The target was a TonB C-terminal domain-containing protein from Arenimonas, possibly a single domain of it, and the binder was an antibody Fv.

Target sequence: MIAALLLTLATTAAPTGAAPIALVPPPVEQRQYEAWRESVATEACTPGPVSTPAPTYPSAALRHGDAGRVVLGLFVNRCGDVRDAWVAESSGHADIDRAAVRGARKWKTLPPPDGEATAMLRVPITFQFDPGP

Starting Fv: VH: EVQLQESGAELVRPGTSVKMSCKAAGYDFTRFDIGWVKQRPGHGLEWIGDIIPLYGLTNYNEKFKGKATLTADTSSSTAYMQLSSLTSEDSALYYCARENEYNPDALEYWGQGTLVTVSA VL: DIVMTQSPASLSASVGETVTITCRASENIYDYLTWYQQKQGKSPQLLVYNANTLAEGVPSRFSGSGSGTQFSLKINSLQPEDFGSYYCQHDDDSTLTFGTGTKLEIK

Predicted starting complex, target first:
Amino acid sequence: MIAALLLTLATTAAPTGAAPIALVPPPVEQRQYEAWRESVATEACTPGPVSTPAPTYPSAALRHGDAGRVVLGLFVNRCGDVRDAWVAESSGHADIDRAAVRGARKWKTLPPPDGEATAMLRVPITFQFDPGP
Amino acid sequence: EVQLQESGAELVRPGTSVKMSCKAAGYDFTRFDIGWVKQRPGHGLEWIGDIIPLYGLTNYNEKFKGKATLTADTSSSTAYMQLSSLTSEDSALYYCARENEYNPDALEYWGQGTLVTVSA
Amino acid sequence: DIVMTQSPASLSASVGETVTITCRASENIYDYLTWYQQKQGKSPQLLVYNANTLAEGVPSRFSGSGSGTQFSLKINSLQPEDFGSYYCQHDDDSTLTFGTGTKLEIK
């Protein structure tokens, strides 16, 4: 049986200062989290090419035939490094949502536009089986 | 260079708790999960759970719920594991490990292990 | 729950020999199998992930193969540093499960 991951990426540059959409509150103190996000605007980073490899399809999801579309929120620094990723719209499957987050937080996207220090993006990811030719 | 430095060996009494640490270096601590693995002589390797450091969000092996508590401190790049209500079954070598970049269920970088000895 | 069975449980071999160890899953796990090496007194080290992808820095004398329920780790031309224990592992419903282990000893 062949499973295929179809990755659909939509990169939208968010205005600087747009509030993040969080589905789960941060477990650390809110002040610590907000201070960390502010520090990202000035952190050192290395520019580089876009790299958004498809997240790994969970083994259990493949066995159970689970598929779906998850929309992630991404917080990126001036180099396009993903610094935070959260589920904005769930696929309905916890393992799929987790796989998307674990994959995307290692991505490098396009830098924020017009010299902005950070950006927030909404990115859909589709997990589906290859329907064949 | 990725490095995970675990805290030193512990000799503890039954019924107490112990907290061990795993200090990460050489990578962005917030981008990778830290997993924890137990090894007893003759019992191979057992996965305890993992933590997403930025949120402190944990995923536990059901066997270790109530026994192990995973936390992380991003300001010091350190993950912690606390074991509670210690018994002789908890005497083991405990590893922390960081997930692989391409397969998050593969554990690529390992600490040196923290030996816990529970002695009456 | 998926059970991972390794064979043989132990194996004796000489430097220069070629050995193969196997891991069998009770259900189809596609290619989601990982191999680790643990030398005496050391931490485990990642060898192979996704059944046949060598981890960074692993010598090419190691190779993984298989899919579905049957997997193998082959070690060509054993070196002194290859002796130790080998574990397979997979993810099942967000829980990592290790195989029973294979101890590779010098003959």
């Amino acid at each position: 049986m062949i499973a295929a991951l179809l990755l659909t990426l939509a990169t939208t540059a968010a205005p600087t200062g747009a509030a993040p959409i969080a589905l789960v509150p941060p477990p650390v103190e809110q002040r610590q989290y907000e201070a960390w996000r502010e520090s990202v605007a000035t952190e050192a980073c290395t520019p580089g090419p876009v790299s958004t490899p498809a997240p790994t399809y969970p083994s259990a999801a493949l066995r159970h035939g689970d598929a779906g579309r998850v929309v992630l929120g991404l917080f990126v620094n001036r180099c396009g490094d993903v610094r935070d990723a959260w589920v904005a719209e769930s696929s309905g499957h916890a393992d799929i949502d987790r796989a998307a987050v674990r994959g995307a937080r290692k991505w490098k996207t396009l830098p924020p536009p017009d010299g902005e220090a950070t950006a927030m993006l909404r990115v859909p990811i589709t997990f589906q089986f290859d329907p064949g030719p | 260079e990725v490095q995970l430095q675990e805290s030193g060996a512990e000799l503890v009494r039954p019924g107490t708790s112990v907290k061990m640490s795993c200090k990460a270096a050489g990578y962005d601590f917030t981008r990778f999960d830290i997993g924890w693995v137990k090894q007893r002589p003759g019992h191979g390797l057992e996965w305890i759970g993992d933590i997403i450091p930025l949120y402190g969000l944990t995923n536990y092996n059901e066997k270790f719920k109530g026994k192990a508590t995973l936390t992380a401190d991003t300001s010091s790049s350190t993950a912690y594991m606390q074991l509670s209500s210690l018994t002789s079954e908890d005497s083991a070598l405990y590893y922390c490990a960081r997930e692989n970049e391409y397969n998050p269920d593969a554990l690529e970088y390992w600490g040196q292990g923290t030996l816990v000895t529970v002695s009456a | 729950d998926i059970v991972m069975t390794q064979s043989p449980a132990s194996l004796s071999a000489s430097v220069g020999e070629t050995v193969t160890i196997t891991c069998r899953a009770s259900e189809n796990i596609y290619d989601y199998l990982t191999w680790y090496q643990q030398k005496q007194g050391k931490s485990p080290q990642l060898l192979v992930y996704n059944a046949n992808t060598l981890a960074e820095g692993v010598p090419s004398r190691f190779s993984g193969s298989g899919s579905g329920t049957q997997f193998s780790l082959k070690i060509n031309s054993l070196q002194p540093e290859d002796f130790g224990s080998y574990y397979c592992q997979h993810d099942d419903d967000s829980t990592l499960t290790f195989g029973t282990g294979t101890k590779l000893e010098i003959k």

The site centered on a helix bearing Arg98, Arg102, Arg105 and Lys106. Around it lay a strand with Arg83 and Asp84, a helix with Tyr33 and Trp36, and a loop and short helix running from Thr56 to Arg63. Below, binder residues are marked HC (heavy chain) or LC (light chain), and unmarked numbered residues belong to the target. Numbering is sequential along each chain and follows no antibody scheme. All structures and binding effects are model predictions, not experimental observations.

The starting Fv served as the initial working design. Changing HC Arg31 to Lys, LC Ser94 to His and LC Thr95 to Ser gave a much poorer predicted binder. HC Arg31, in CDR-H1, had hydrogen-bonded to the backbone of Arg105 and Trp107 and rested against Lys106, whereas the CDR-L3 pair contributed little contact. Lysine keeps the charge but lacks arginine's broad hydrogen-bonding group, which may have mattered. The candidate could not be placed reliably on the target, so the cause remained uncertain.

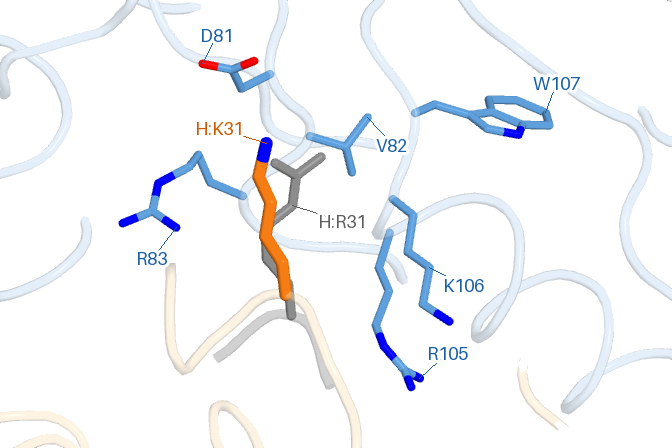
HC Arg31 to Lys near Arg83, Arg105, Lys106 and Trp107, with the old side chain gray, the new one orange and target residues blue. Only one of the repeated predictions is pictured each time, with dashes for its possible hydrogen bonds; the description keeps to bonds found in a majority of the models.

A candidate combining HC Phe32 to Glu with LC Asp92 to Glu was inferior by the score. HC Phe32 had lain against Lys106, and LC Asp92 had formed a salt bridge with Arg63. Glutamate might seem to suit both basic partners, but it removed an aromatic surface in one place and lengthened an acid in the other. No dependable pose emerged to show which mattered.

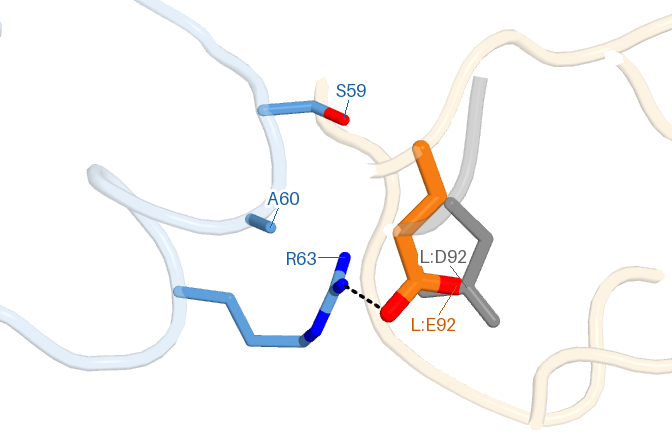
LC Asp92 to Glu beside Ser59, Ala60 and Arg63.

Together, HC Asp28 to Asn, HC Asn59 to Ile and HC Asp105 to Phe were predicted to weaken binding. The aspartates had paired with Arg83 and Arg102, respectively, while HC Asn59 only grazed Arg98. Removing negative charge opposite a basic surface was a plausible cause, although the new binding geometry was unresolved.

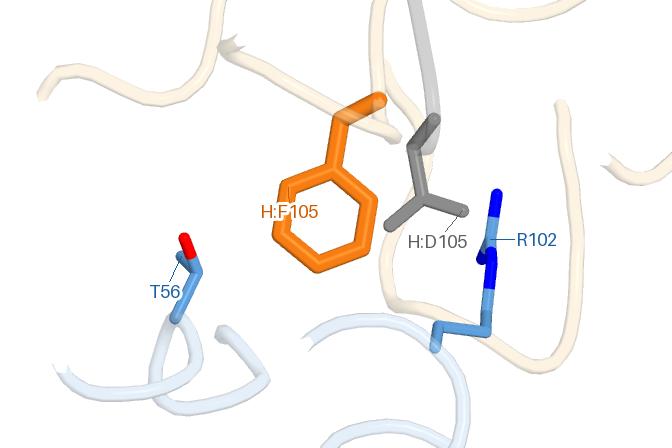
HC Asp105 to Phe, shown with Thr56 and Arg102.

Pairing HC Arg31 to Gln with LC Ser94 to Asp brought a predicted loss, and the working design remained the starting Fv. The shorter, neutral glutamine may have failed to reproduce arginine's hydrogen bonds to the target backbone, and adding an acid near Arg98 did not rescue the candidate. Its placement was uncertain, and because both replacements of HC Arg31 came with a change at LC Ser94, neither position could be singled out.

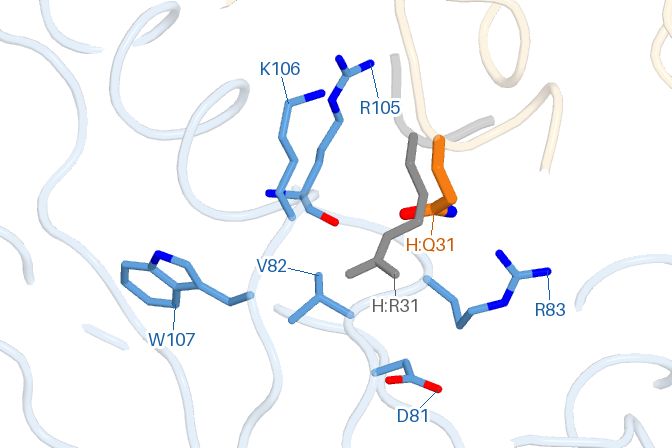
HC Arg31 to Gln among Arg83, Arg105, Lys106 and Trp107.

The substitution HC Ile52 to Thr, in CDR-H2, was predicted to strengthen binding and entered the working design. Both side chains made only marginal contact with Arg105, though nearby HC Tyr55 gained contact with Pro25. A smaller, polar residue may sit more comfortably beside this charged patch, but the contacts alone did not explain the gain.

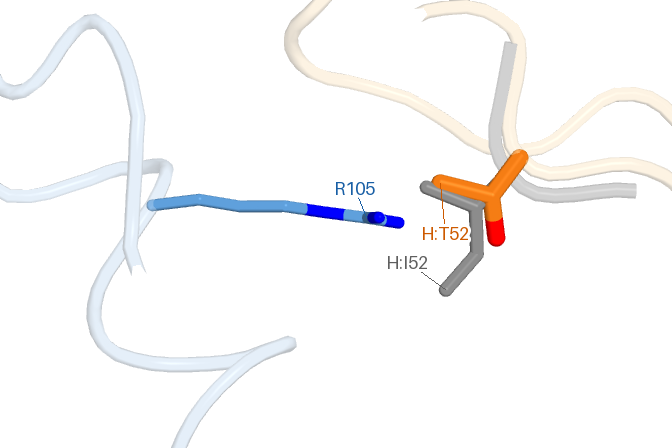
HC Ile52 to Thr next to Arg105.

Substituting LC Glu27 to Asp, LC Asp92 to Glu and LC Asp93 to Leu was predicted to destabilize the complex severely. LC Glu27 and LC Asp92 had both formed salt bridges with Arg63. LC Asp93 had paired with Arg98, despite lying close to the like-charged Asp95. Altering the reach of both acids at Arg63 while removing the third may have disrupted the light chain's hold, but the model found no convincing arrangement for this candidate.

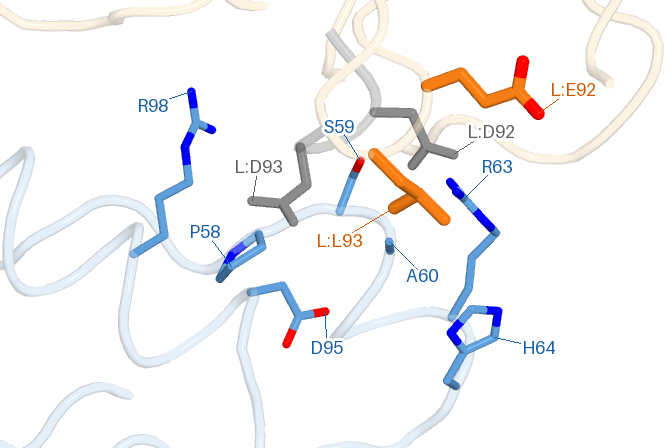
LC Asp93 to Leu and LC Asp92 to Glu, laid onto the earlier design's pose near Arg63, Asp95 and Arg98.

With HC Leu54 to Phe, HC Glu99 to Pro and LC Tyr30 to Gln, the Fv was a poorer predicted binder, and it adopted a different pose. HC Leu54 had nestled against Tyr33, Trp36 and Asp84, whereas the phenylalanine lay against Val24 and Pro25. The proline gave up the salt bridges of HC Glu99 with Arg102, Arg105 and Lys106. The glutamine lost the tyrosine's packing and hydrogen bonds at Leu62 and Arg63. Separate anchors thus disappeared together, and the candidate was set aside.

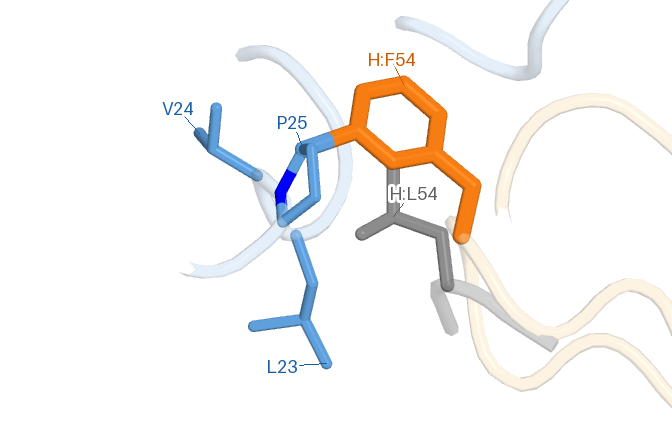
HC Leu54 to Phe near Leu23, Val24 and Pro25, with the old binder laid onto the new pose.

The combination of LC Tyr32 to Arg and LC Asp93 to Phe was superior by the score and became the working design. The arginine kept the hydrogen bond to the Tyr57 backbone and the contact with Thr56, but covered less of that loop. The phenylalanine gave up the salt bridge to Arg98, kept the backbone hydrogen bond to it, and spread across Thr56, Pro58, Asp95, Ala99 and Arg102. Added packing and relief of repulsion from Asp95 may have outweighed the losses, which included the salt bridge from HC Asp33 to Arg98.

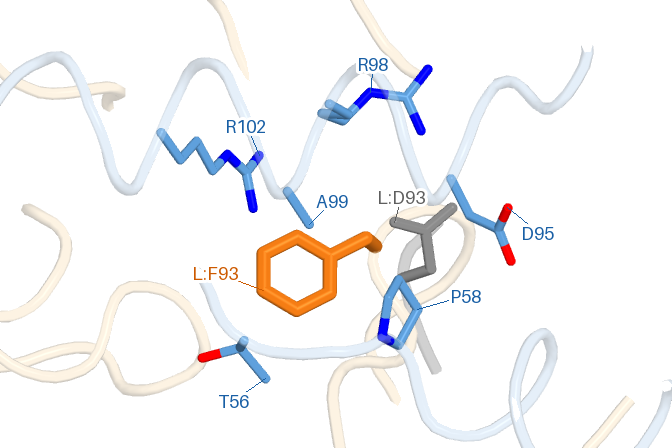
LC Asp93 to Phe amid Thr56, Pro58, Asp95, Arg98, Ala99 and Arg102.

Introducing HC Thr52 to Met and HC Asp105 to Pro produced a large predicted loss and left the binding mode undefined. In the working design, these residues only brushed Arg105 and Thr56, respectively, so lost contacts explained little. Methionine may have crowded the interface, or proline may have distorted CDR-H3.

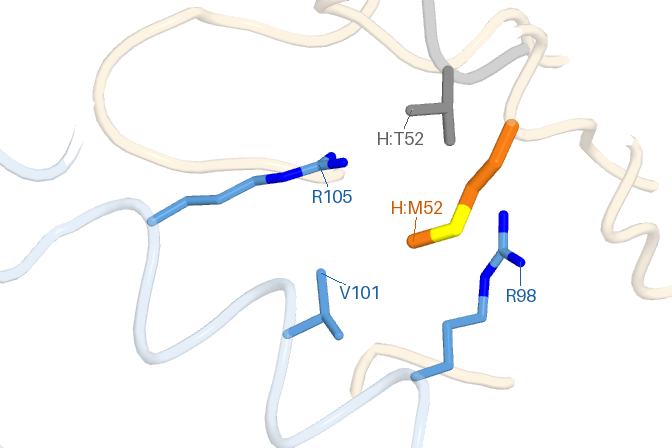
HC Thr52 to Met beside Arg98, Val101 and Arg105.

Changing HC Asn59 to Tyr, LC Asp91 to Gly and LC Phe93 back to Asp was predicted to stabilize the complex, and all were carried forward. The tyrosine lay against Arg98, as the asparagine had. The glycine surrendered a salt bridge with Arg102, but the restored LC Asp93 now paired with that arginine, as did HC Asp105, and HC Asp33 regained Arg98. The acids seemed to have found a better arrangement around the helix. Evidently the phenylalanine's broad packing was dispensable in this setting.

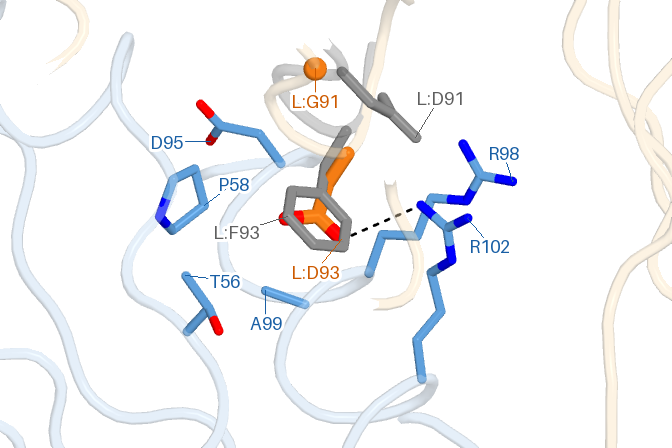
LC Phe93 to Asp and LC Asp91 to Gly, shown with Asp95, Arg98, Ala99 and Arg102.

A candidate carrying HC Leu54 to Phe, LC Asn28 to Thr and LC Tyr30 to Asn was far inferior by the score. The phenylalanine still met Tyr33 and Trp36 but lost Asp84. In CDR-L1, the threonine lost the contacts with Arg63, and the new asparagine only skimmed Leu62, where the tyrosine had also covered Ser59 and Arg63. The pose shifted, and CDR-H3 lost contacts with Lys106. Stripping CDR-L1 of its packing may have loosened the wider interface, although the bulkier HC Phe54 could also have contributed.

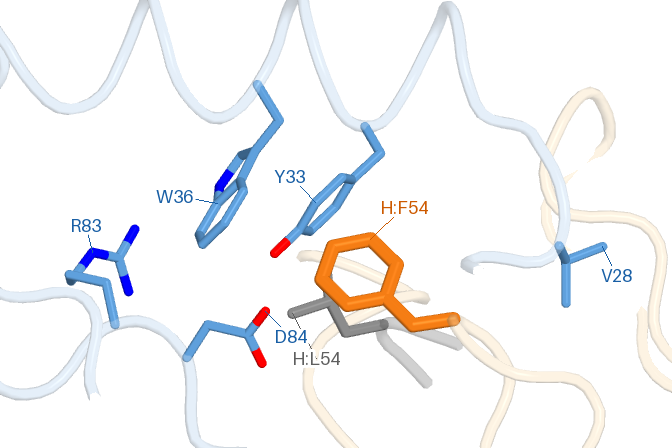
HC Leu54 to Phe near Tyr33, Trp36 and Asp84.

The substitutions HC Asp105 to Gln, LC Asn28 to Tyr and LC Arg32 to Leu were predicted to weaken binding greatly. Neutral glutamine could not maintain the salt bridge with Arg102. The tyrosine kept a backbone hydrogen bond to Arg63 but no longer packed against it. Leucine touched Ser59, but its side chain could not hydrogen-bond to the Tyr57 backbone as both tyrosine and arginine had. These lost polar contacts probably outweighed new ones elsewhere, such as a hydrogen bond from LC Asp92 to Ser59.

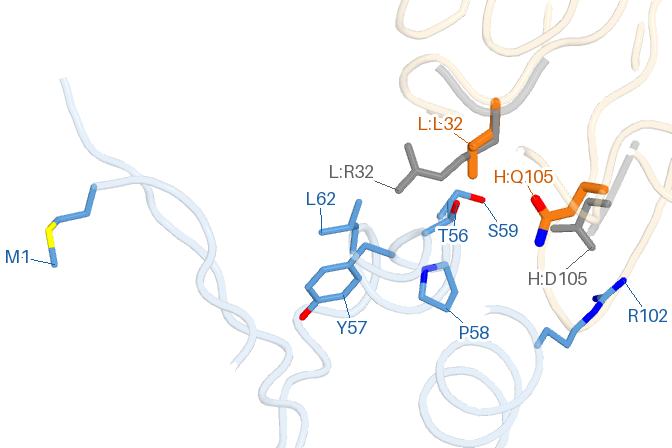
LC Arg32 to Leu and HC Asp105 to Gln, with Thr56, Tyr57, Ser59 and Arg102.

On its own, HC Pro104 to Trp gave a poorer predicted binder. Tryptophan preserved the backbone hydrogen bond and packing at Arg102 and extended to Pro55, Ala99 and Gly103. However, HC Glu99 lost its packing against Lys106, and HC Asn100 lost its hydrogen bond to that residue. The bulky ring, or the loss of proline's rigidity, may have reshaped CDR-H3 at a cost that the added contact did not repay.

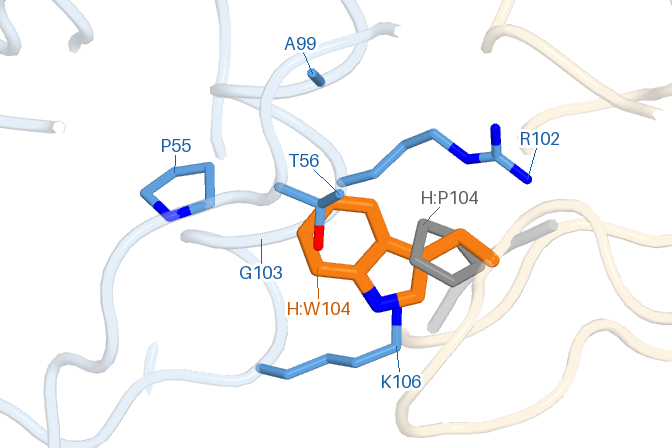
HC Pro104 to Trp among Pro55, Ala99, Arg102, Gly103 and Lys106.

Reverting HC Thr52 to Ile and HC Tyr59 to Asn resulted in a predicted loss, so both earlier substitutions stayed. The light contact with Arg105 and the packing against Arg98 persisted, offering no explanation. The result agreed with the earlier preference for threonine but did not establish a separate benefit from tyrosine.

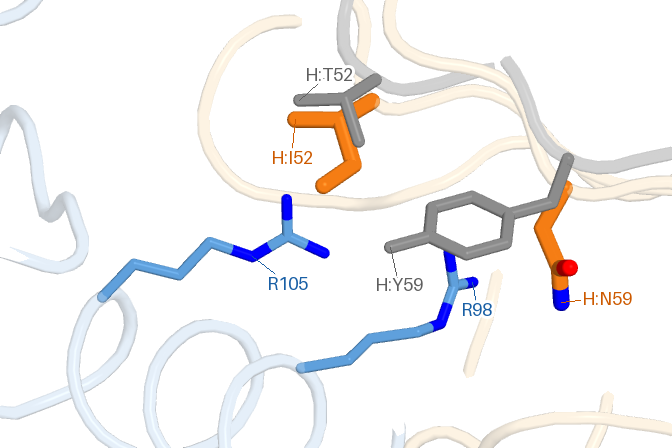
HC Tyr59 to Asn and HC Thr52 to Ile beside Arg98 and Arg105.

Combining HC Asn100 to Leu, HC Asp105 to Glu and LC Asp92 to Ser was predicted to destabilize the complex. The backbone hydrogen bond from HC Asn100 to Lys106 disappeared. The longer glutamate hydrogen-bonded to Ser59 instead of pairing with Arg102, and HC Pro104 also lost its hydrogen bond to Arg102. The serine, like the aspartate before it, made only glancing contact. CDR-H3 appeared to have traded its hold on the basic helix for less useful contacts around Thr56 and Ser59.

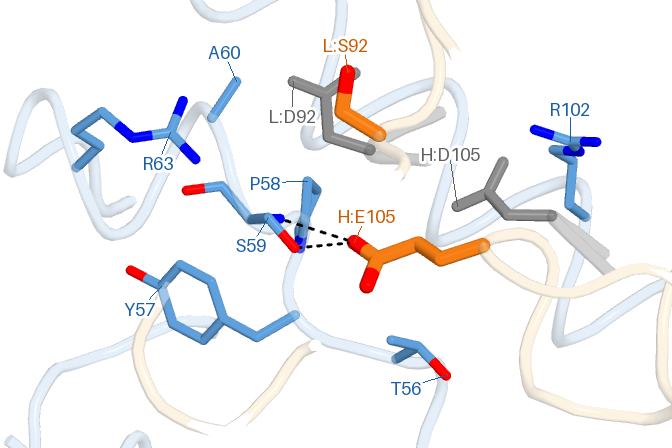
HC Asp105 to Glu and LC Asp92 to Ser near Ser59, Ala60, Arg63 and Arg102.

A candidate with HC Asp33 to Glu and HC Tyr55 to Asp was a better predicted binder and became the working design. The glutamate retained the salt bridges with Arg98, Arg102 and Arg105. The new aspartate lost the tyrosine's hydrogen bond to Asp84 and merely grazed Val28. HC Arg31 also lost its hydrogen bonds to Arg105, and HC Glu99 its salt bridge with Arg102. The contacts therefore did not account for the gain, though glutamate's longer reach or the extra negative charge may have helped.

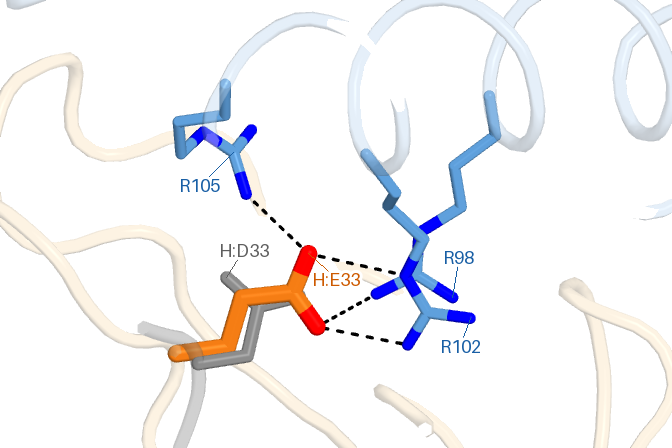
HC Asp33 to Glu with Arg98, Arg102 and Arg105.

This design was the best overall, a far better predicted binder than the starting Fv, with a confidently modelled interface. It retained HC Asp33 to Glu, HC Ile52 to Thr, HC Tyr55 to Asp, HC Asn59 to Tyr, LC Tyr32 to Arg and LC Asp91 to Gly.

Final Fv: VH: EVQLQESGAELVRPGTSVKMSCKAAGYDFTRFEIGWVKQRPGHGLEWIGDITPLDGLTYYNEKFKGKATLTADTSSSTAYMQLSSLTSEDSALYYCARENEYNPDALEYWGQGTLVTVSA VL: DIVMTQSPASLSASVGETVTITCRASENIYDRLTWYQQKQGKSPQLLVYNANTLAEGVPSRFSGSGSGTQFSLKINSLQPEDFGSYYCQHGDDSTLTFGTGTKLEIK

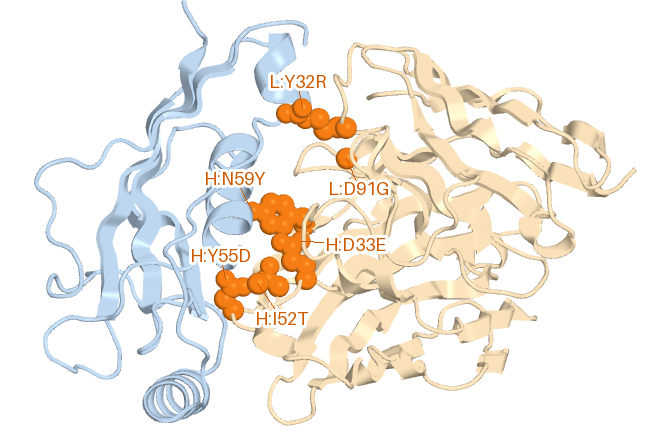
The final complex, with the target pale blue, the binder pale orange and side chains that differ from the start as orange spheres.

For this target, the predictions favored acidic side chains facing the basic helix: HC Glu33 against Arg98, Arg102 and Arg105, HC Asp50 against Arg98, HC Glu99 against Lys106, and HC Asp105 and LC Asp93 against Arg102. HC Asp28 and LC Glu27 extended this pairing to Arg83 and Arg63. Around the charges, the favored design had a leucine at HC 54 against Trp36, aromatic residues at HC 32, HC 59 and LC 30, and a hydrogen-bond donor at LC 32 for the Tyr57 backbone. Threonine was preferred to isoleucine at HC 52, and proline to tryptophan at HC 104, the only choices tested in isolation.

With less certainty, since the substitutions came in groups, the predictions argued against removing the acids of CDR-H3, lengthening HC Asp105, replacing HC Arg31, enlarging HC Leu54 or shrinking LC Tyr30. They generally favored keeping charges well placed around the basic helix, and extra contact area alone was no guarantee of a predicted gain.